The starting design is an 89-residue helical minibinder that lays its third and fourth helices against a mostly helical face of a bacterial ferritin-like domain-containing protein. All structures and binding outcomes here are computer predictions, not measurements.

Target sequence: MATLVGKQSDPVSLLRNLVELDYDAIEAYEAAIARLDDSIIGQRLRQFCDDHRRHVATLNPILQRLGGDVVLQGDIKRVLTKGKVVIGGLFGDRAILMAMKTNEDDTNTAYERAVVHTRLSSDVVQVLQSHLADERRHREYIVTTLRGLAPEEQTRVSSSSIV

Starting binder: MSLKERYEELKKAGLALLERIAGEDPEAARIIDELRGAEDPENAILLGDDFKEAARDKDLTEEEYEELQDMIYALFVLMAEEYKERKAQ

Modelled complex:
């Protein structure tokens, strides 16, 4: 049997997975906020957490319109395996933000694949594009903030010459 | 097995994964070469992130992306254990 990368779930399954992923993000943000030392970073991450709550609130009615059931929680396996291990065991704001960056890579990738899904109506795609823009802003803030927390002797060896 | 030995085993597995995914991309090859010299989980995570950025233009399969993410999360586990060991000293 062919195992085709890029074969997408039907629209119901796709939206269910996105809502679950937004719930997973909420859990990760709450764990990070509870452990961060810097209160300014914590306040910004709370705003991002609220964005994910708005994503859930927006997507669930669309999911119902398409004939799916409302999603009330994230993927338990991901929350227990990755969120618990990553956030619960880390020490220091830099490490917590590195983990949040890795989590935001998942949300960014999921939404990037979703917005090119050929079986969604244009109004749903516009909602997903709005959510993707939020995810890109979250990731950009985290990446920029990590750069400000890095030691001056940072050992990244990237030799990019782009000015 | 010591944390350093566990890191080196994980790094070896990660290098094999990245070499399988990279193909002929010179940017990916440079990142892999830098990963060989990475001495700790934090630097390995940063290089794995660089690899993800370089590979986005190549459109990683879902399976390849998940394997890479699993490797990065395993490095976070080692980083957490490293912190615990340092704190216990």

Binder helix 3 is largely polar, forming salt bridges with target Arg94, Lys101, Asp105, Glu112 and Arg139, though it also covers target Met98. Helix 4 hydrogen-bonds to target Asn103 and Asp106, then runs across a nonpolar patch around target Val86, Leu90 and Phe91. Each round makes a change to the baseline, meaning the best design so far.

## Round 1: Glu34→Asp

Binder Glu34, on helix 2, only grazes target Val157. Against the target, the Glu34→Asp form is predicted to perform on a par with the baseline, so the change is not kept. The pose shifts, and Asp34 makes no lasting contact. This position probably contributes too little for a shorter acid to matter.

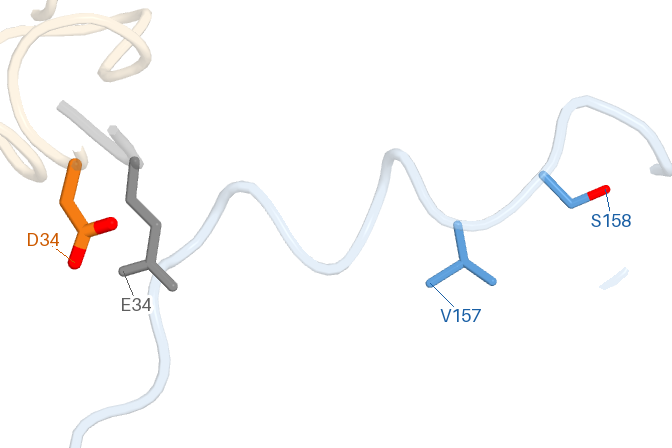
Glu34→Asp, with the old side chain in gray, the new one in orange, and target Val157 and Ser158 in blue. In every panel, a dashed line is a polar contact in that particular model; the text counts only contacts that most of the models share.

## Round 2: Glu42→His

On binder helix 3, Glu42 forms a salt bridge with target Arg94 and rests against Met98. The binder with Glu42→His comes out as a far weaker predicted hit than the baseline. Histidine still touches Met98, but offers Arg94 only a hydrogen bond. The binder also shifts, breaking the bridge from its Lys52 to target Asp105. Losing the negative charge beside Arg94 is the likely cause.

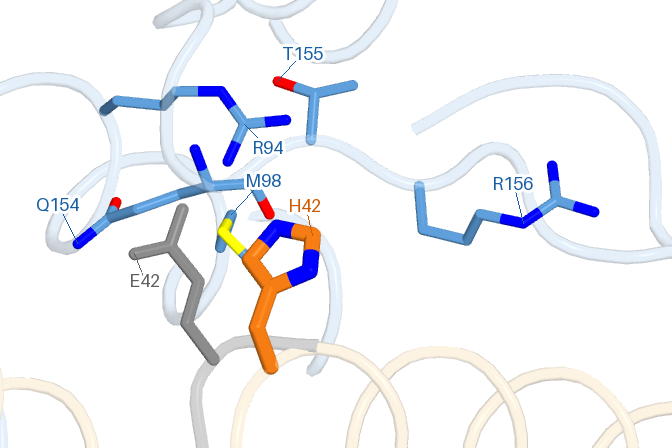
Glu42→His beside target Arg94 and Met98.

## Round 3: Phe76→Asp

Phe76, on binder helix 4, nestles among target Val86, Leu90, Met98 and Ala99. The Phe76→Asp variant should, by prediction, bind far less tightly than the baseline. It cannot be placed reliably on the target, so there are no new contacts to read. Presumably a small, charged group fills little of this nonpolar patch and gets nothing in return for shedding its water.

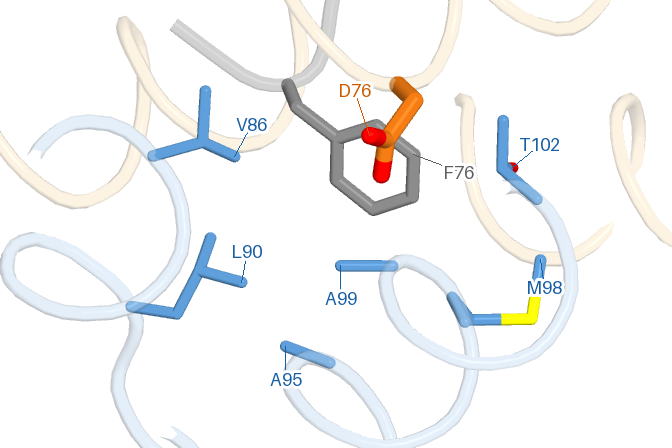
Phe76→Asp, shown with target Val86, Leu90, Met98 and Ala99.

## Round 4: Phe76→Met

The same ring, seated against target Val86, Leu90, Met98 and Ala99, now becomes a flexible nonpolar chain. Our model estimates that Phe76→Met greatly diminishes binding relative to the baseline. Methionine keeps Val86 and Ala99 and reaches target Thr102, but lets go of Leu90 and Met98. Together with the aspartate result, this suggests that the patch needs the ring's breadth and shape as well as its hydrophobicity.

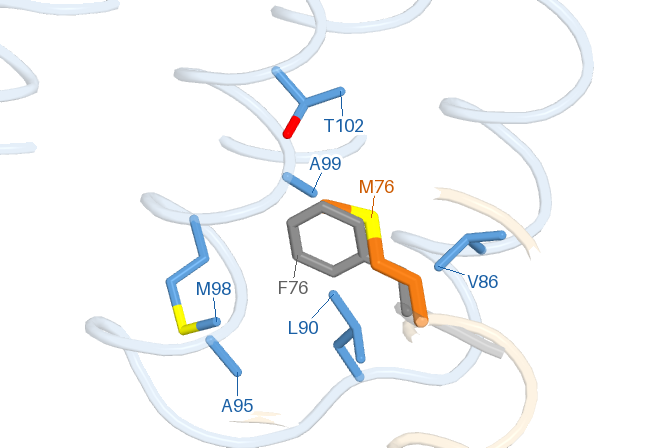
Phe76→Met among target Val86, Leu90, Met98, Ala99 and Thr102.

## Round 5: Ile72→Val

Binder Ile72, on helix 4, brushes target Thr102. The modelled grip of the Ile72→Val variant neither tightens nor loosens appreciably, and the baseline stays. In a shifted pose, valine just reaches target Met1. Binder Asp49 gains a hydrogen bond to target Thr102, while binder Glu53 loses its bridge to target Arg139, so gains and losses may roughly cancel.

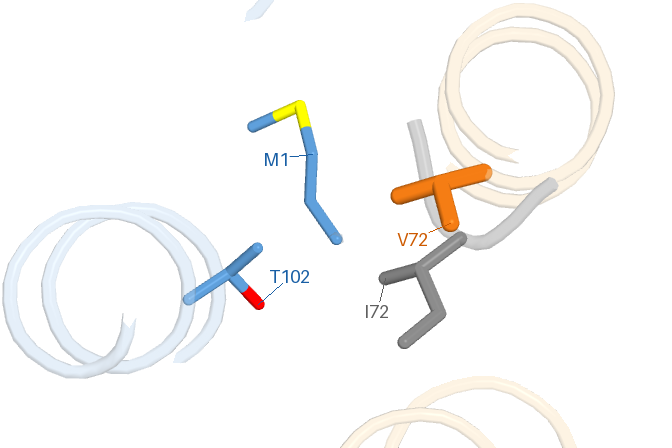
Ile72→Val with target Met1 and Thr102.

## Round 6: Ala80→His

Ala80, on binder helix 4, sits against target Gly89. The Ala80→His form is predicted to perform far worse than the baseline. Histidine hydrogen-bonds to the Gly89 backbone and touches target Phe91, but the binder moves, and its Lys52 trades target Asp105 for Asp106. The larger side chain probably cannot fit without disturbing the rest of the interface, however attractive its own contacts look.

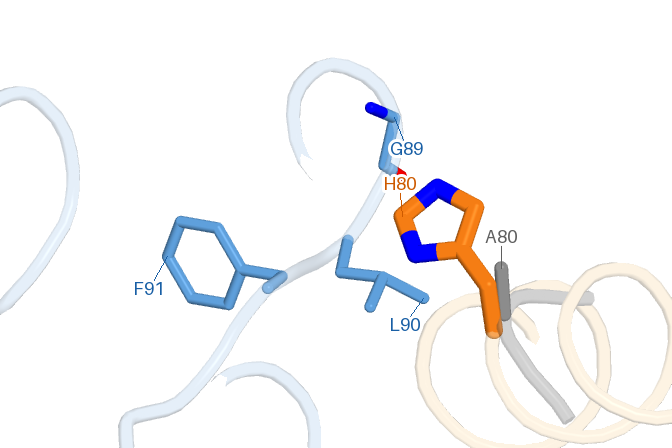
Ala80→His near target Gly89, Leu90 and Phe91, with the old binder laid onto the new pose.

## Round 7: Glu42→Val

Binder Glu42, the partner of target Arg94 and neighbour of Met98, here becomes small and nonpolar. The binder with Glu42→Val is a much weaker computed hit than the baseline. In a shifted pose, valine touches both target residues but cannot form a salt bridge. Since histidine and valine each preserve the Met98 contact, the missing charge is the simplest explanation for both results.

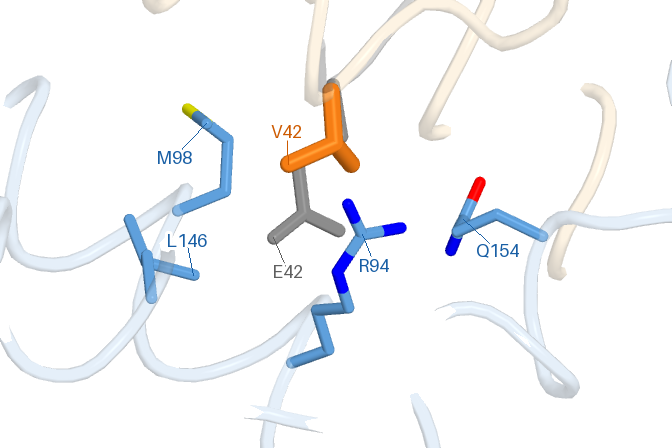
Glu42→Val near target Arg94, Met98 and Leu146, with the old binder overlaid on the new pose.

## Round 8: Asp50→Thr

Asp50 lies on binder helix 3 and has no regular partner on the target. The Asp50→Thr variant is expected to bind much less tightly than the baseline. Threonine finds no partner either, yet the pose changes: binder Glu53 loses its bridge to target Arg139, while new contacts form elsewhere. The contacts at position 50 itself do not explain the drop.

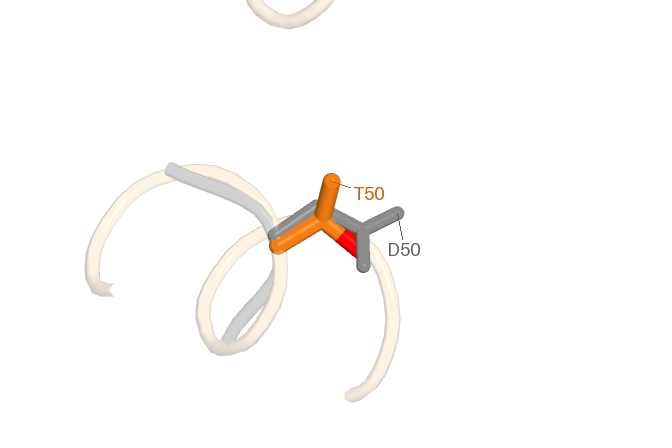
Asp50→Thr, with the old binder laid onto the new pose and no target residue close enough to draw.

## Round 9: Tyr65→Lys

Binder Tyr65, on helix 4, leans against target Asp106 and hydrogen-bonds to it. Our model estimates that Tyr65→Lys diminishes binding compared with the baseline. Lysine could in principle pair with that aspartate, but it settles on no target residue. The rigid ring probably holds a hydrogen-bond donor in place in a way the flexible chain does not.

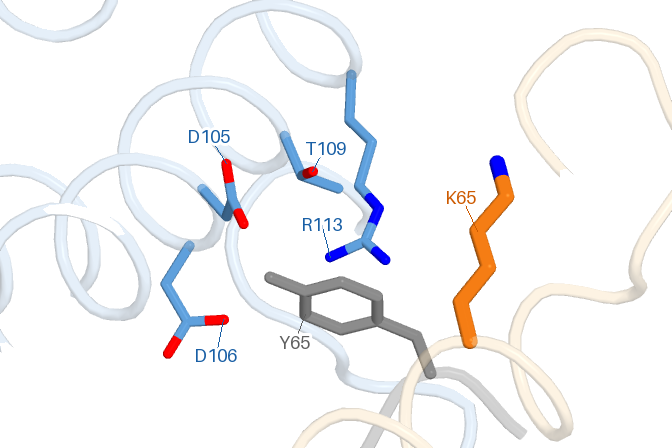
Tyr65→Lys with target Asp105, Asp106, Thr109 and Arg113.

## Round 10: Lys52→Tyr

Lys52, on binder helix 3, bridges to target Asp105 while sitting near the similarly charged target Lys101. The predicted grip of the Lys52→Tyr variant loosens, leaving the starting design as the baseline. Tyrosine lies against Asp105 with no charge to pair, the pose shifts, and binder Tyr65 loses its hydrogen bond to target Asp106. The salt bridge seems worth more than any relief from repulsion.

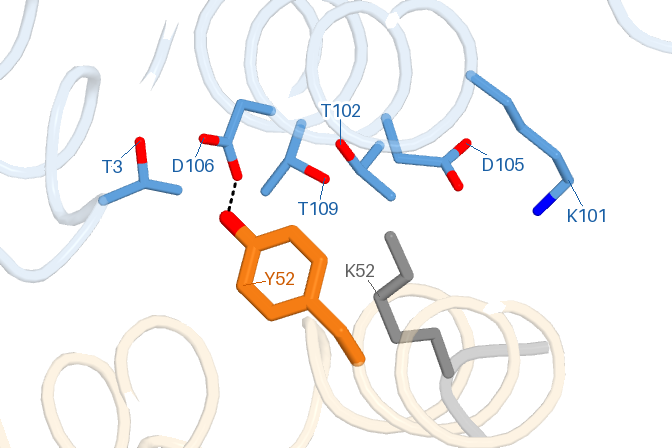
Lys52→Tyr with target Lys101, Asp105 and Asp106.

## Round 11: Glu62→Asp

Binder Glu62, on helix 4, makes no persistent contact with the target. The Glu62→Asp form is predicted to perform better than the baseline, and it becomes the new baseline. Asp62 forms salt bridges with target Lys7 and Arg113 and tucks against them and Leu4. Elsewhere, binder Glu53 gains a bridge to target Lys101. The charge is unchanged, so the benefit probably comes from geometry, with the shorter, less flexible acid better placed between the basic residues.

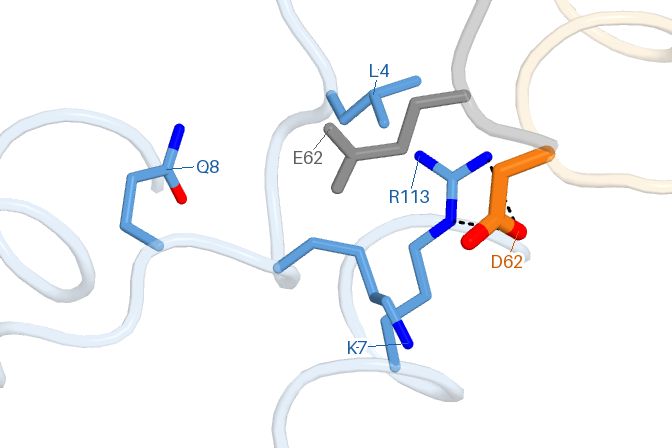
Glu62→Asp with target Leu4, Lys7, Gln8 and Arg113.

## Round 12: Leu46→Phe

On binder helix 3, Leu46 contacts target Met98. The binder with Leu46→Phe is a stronger predicted hit than the baseline, so Phe46 is carried forward alongside Asp62. The ring keeps Met98 and extends to target Arg94 and Leu146, although binder Ile45 loses touch with Met98. A broader nonpolar surface probably covers this part of the target more completely.

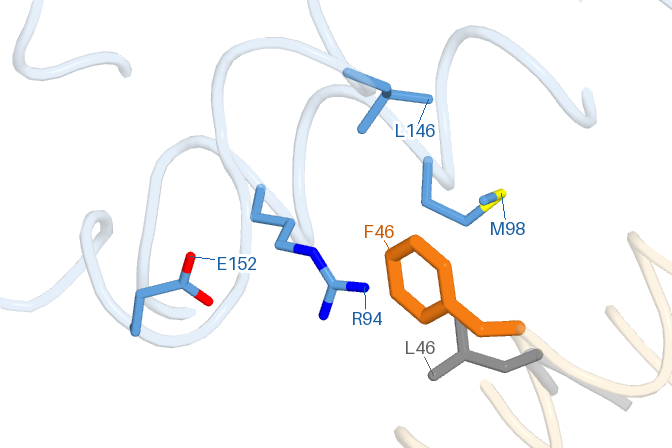
Leu46→Phe with target Arg94, Met98 and Leu146.

## Round 13: Leu3→Phe

Leu3 sits on binder helix 1, away from the interface. The Leu3→Phe variant is expected to bind about as well as the baseline and is not adopted. Phenylalanine does not engage the target either, and only minor packing differences appear elsewhere. An added ring presumably offers little where there is no target surface to cover.

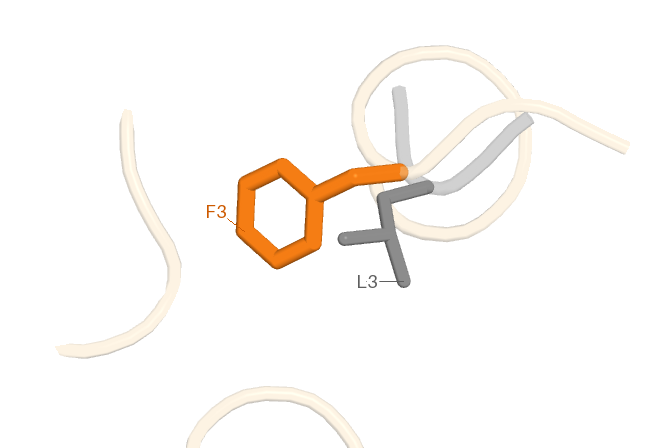
Leu3→Phe, with no target residue near enough to show.

## Round 14: Tyr73→Lys

In the current baseline, Tyr73 on binder helix 4 rests against target Lys82 and Thr102 and hydrogen-bonds to Asn103, Asp106 and the Thr102 backbone. Our model estimates that Tyr73→Lys leaves binding about the same, so tyrosine stays. Lysine still touches Thr102 and forms a salt bridge with Asp106, while binder Arg56 gains one with target Asp105. These charge pairs plausibly offset the lost hydrogen bonds, unlike at position 65, where lysine finds no partner.

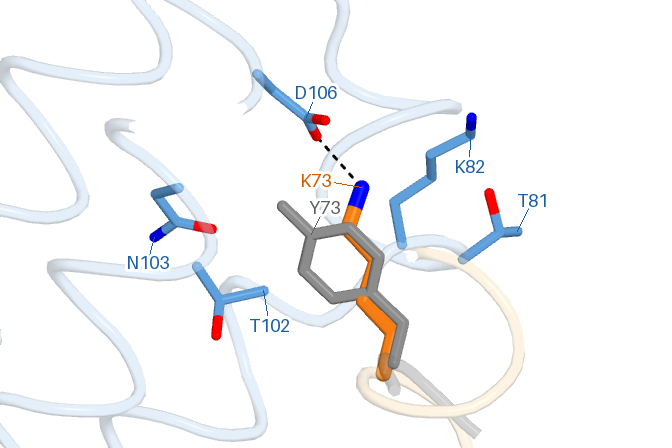
Tyr73→Lys with target Lys82, Thr102, Asn103 and Asp106.

## Round 15: Asp49→Phe

Binder Asp49, on helix 3, touches target Met98 and Lys101, bridges to that lysine, and lies near the like charge of target Asp105. The computed grip of the Asp49→Phe variant loosens sharply relative to the baseline. The ring still contacts Met98 and Lys101, but the salt bridge is gone, as is the one from binder Glu53 to Lys101. That lysine appears to need acidic partners more than nonpolar cover.

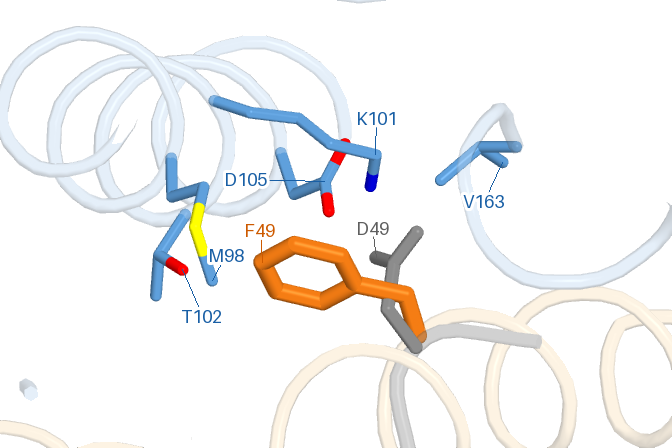
Asp49→Phe with target Met98, Lys101, Thr102 and Asp105.

## Round 16: Phe46→Arg

Binder Phe46 lies across target Arg94, Met98 and Leu146. The Phe46→Arg form is predicted to perform far worse than the baseline. No trustworthy placement emerges, so the reason is conjecture: arginine would bring a positive charge next to Arg94 and onto a surface that accepts leucine and prefers phenylalanine.

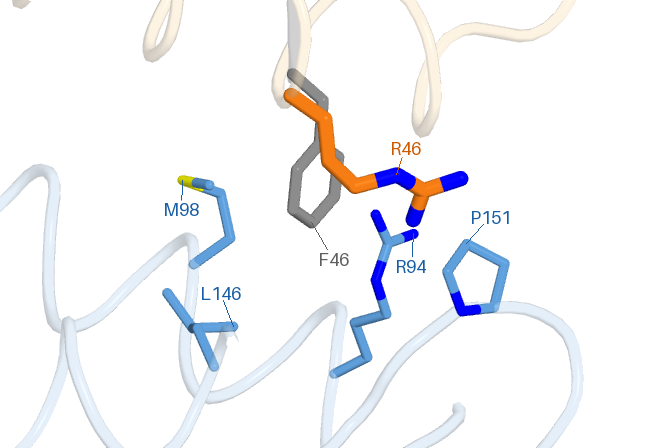
Phe46→Arg laid onto the earlier design's pose, with target Arg94, Met98 and Leu146.

## The resulting design

The best design is the one from round 12, carrying Glu62→Asp and Leu46→Phe. Its predicted binding is far better than the starting design's, and its interface is modelled with confidence.

Final binder: MSLKERYEELKKAGLALLERIAGEDPEAARIIDELRGAEDPENAIFLGDDFKEAARDKDLTDEEYEELQDMIYALFVLMAEEYKERKAQ

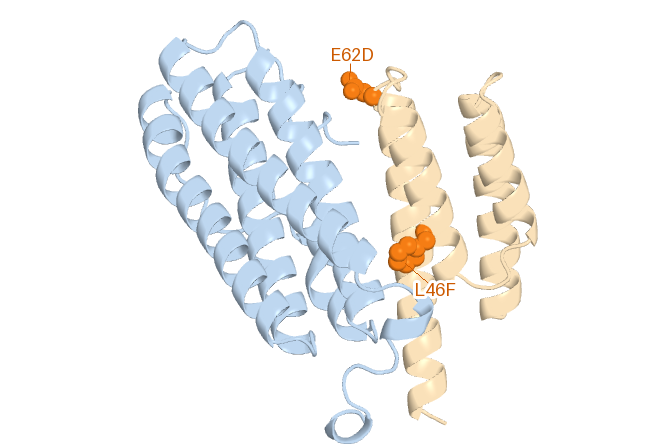
The final complex, with the target in pale blue, the binder in pale orange, and binder Phe46 and Asp62 as orange spheres.

The predictions favor a binder with broad aromatic side chains around target Met98: Phe46 reaching toward target Leu146, and Phe76 toward target Leu90 and Ala99. The charged replacements tried at these positions fare badly, and even methionine falls well short at 76. Nearby, binder position 80 seems best kept small against target Gly89.

Around that nonpolar centre, they favor well-placed complementary charges, with binder Glu42 facing target Arg94, Asp49 facing target Lys101, Lys52 facing target Asp105, and a short acid at 62 between target Lys7 and Arg113. Near target Asp106, binder position 65 prefers tyrosine to lysine, whereas 73 accepts either.

The changes tried at binder positions 3, 34 and 72 make little difference, but Asp50 is worth keeping despite having no steady partner. Above all, the predictions argue against trading an established salt bridge for packing alone, or putting a charge on the nonpolar patch.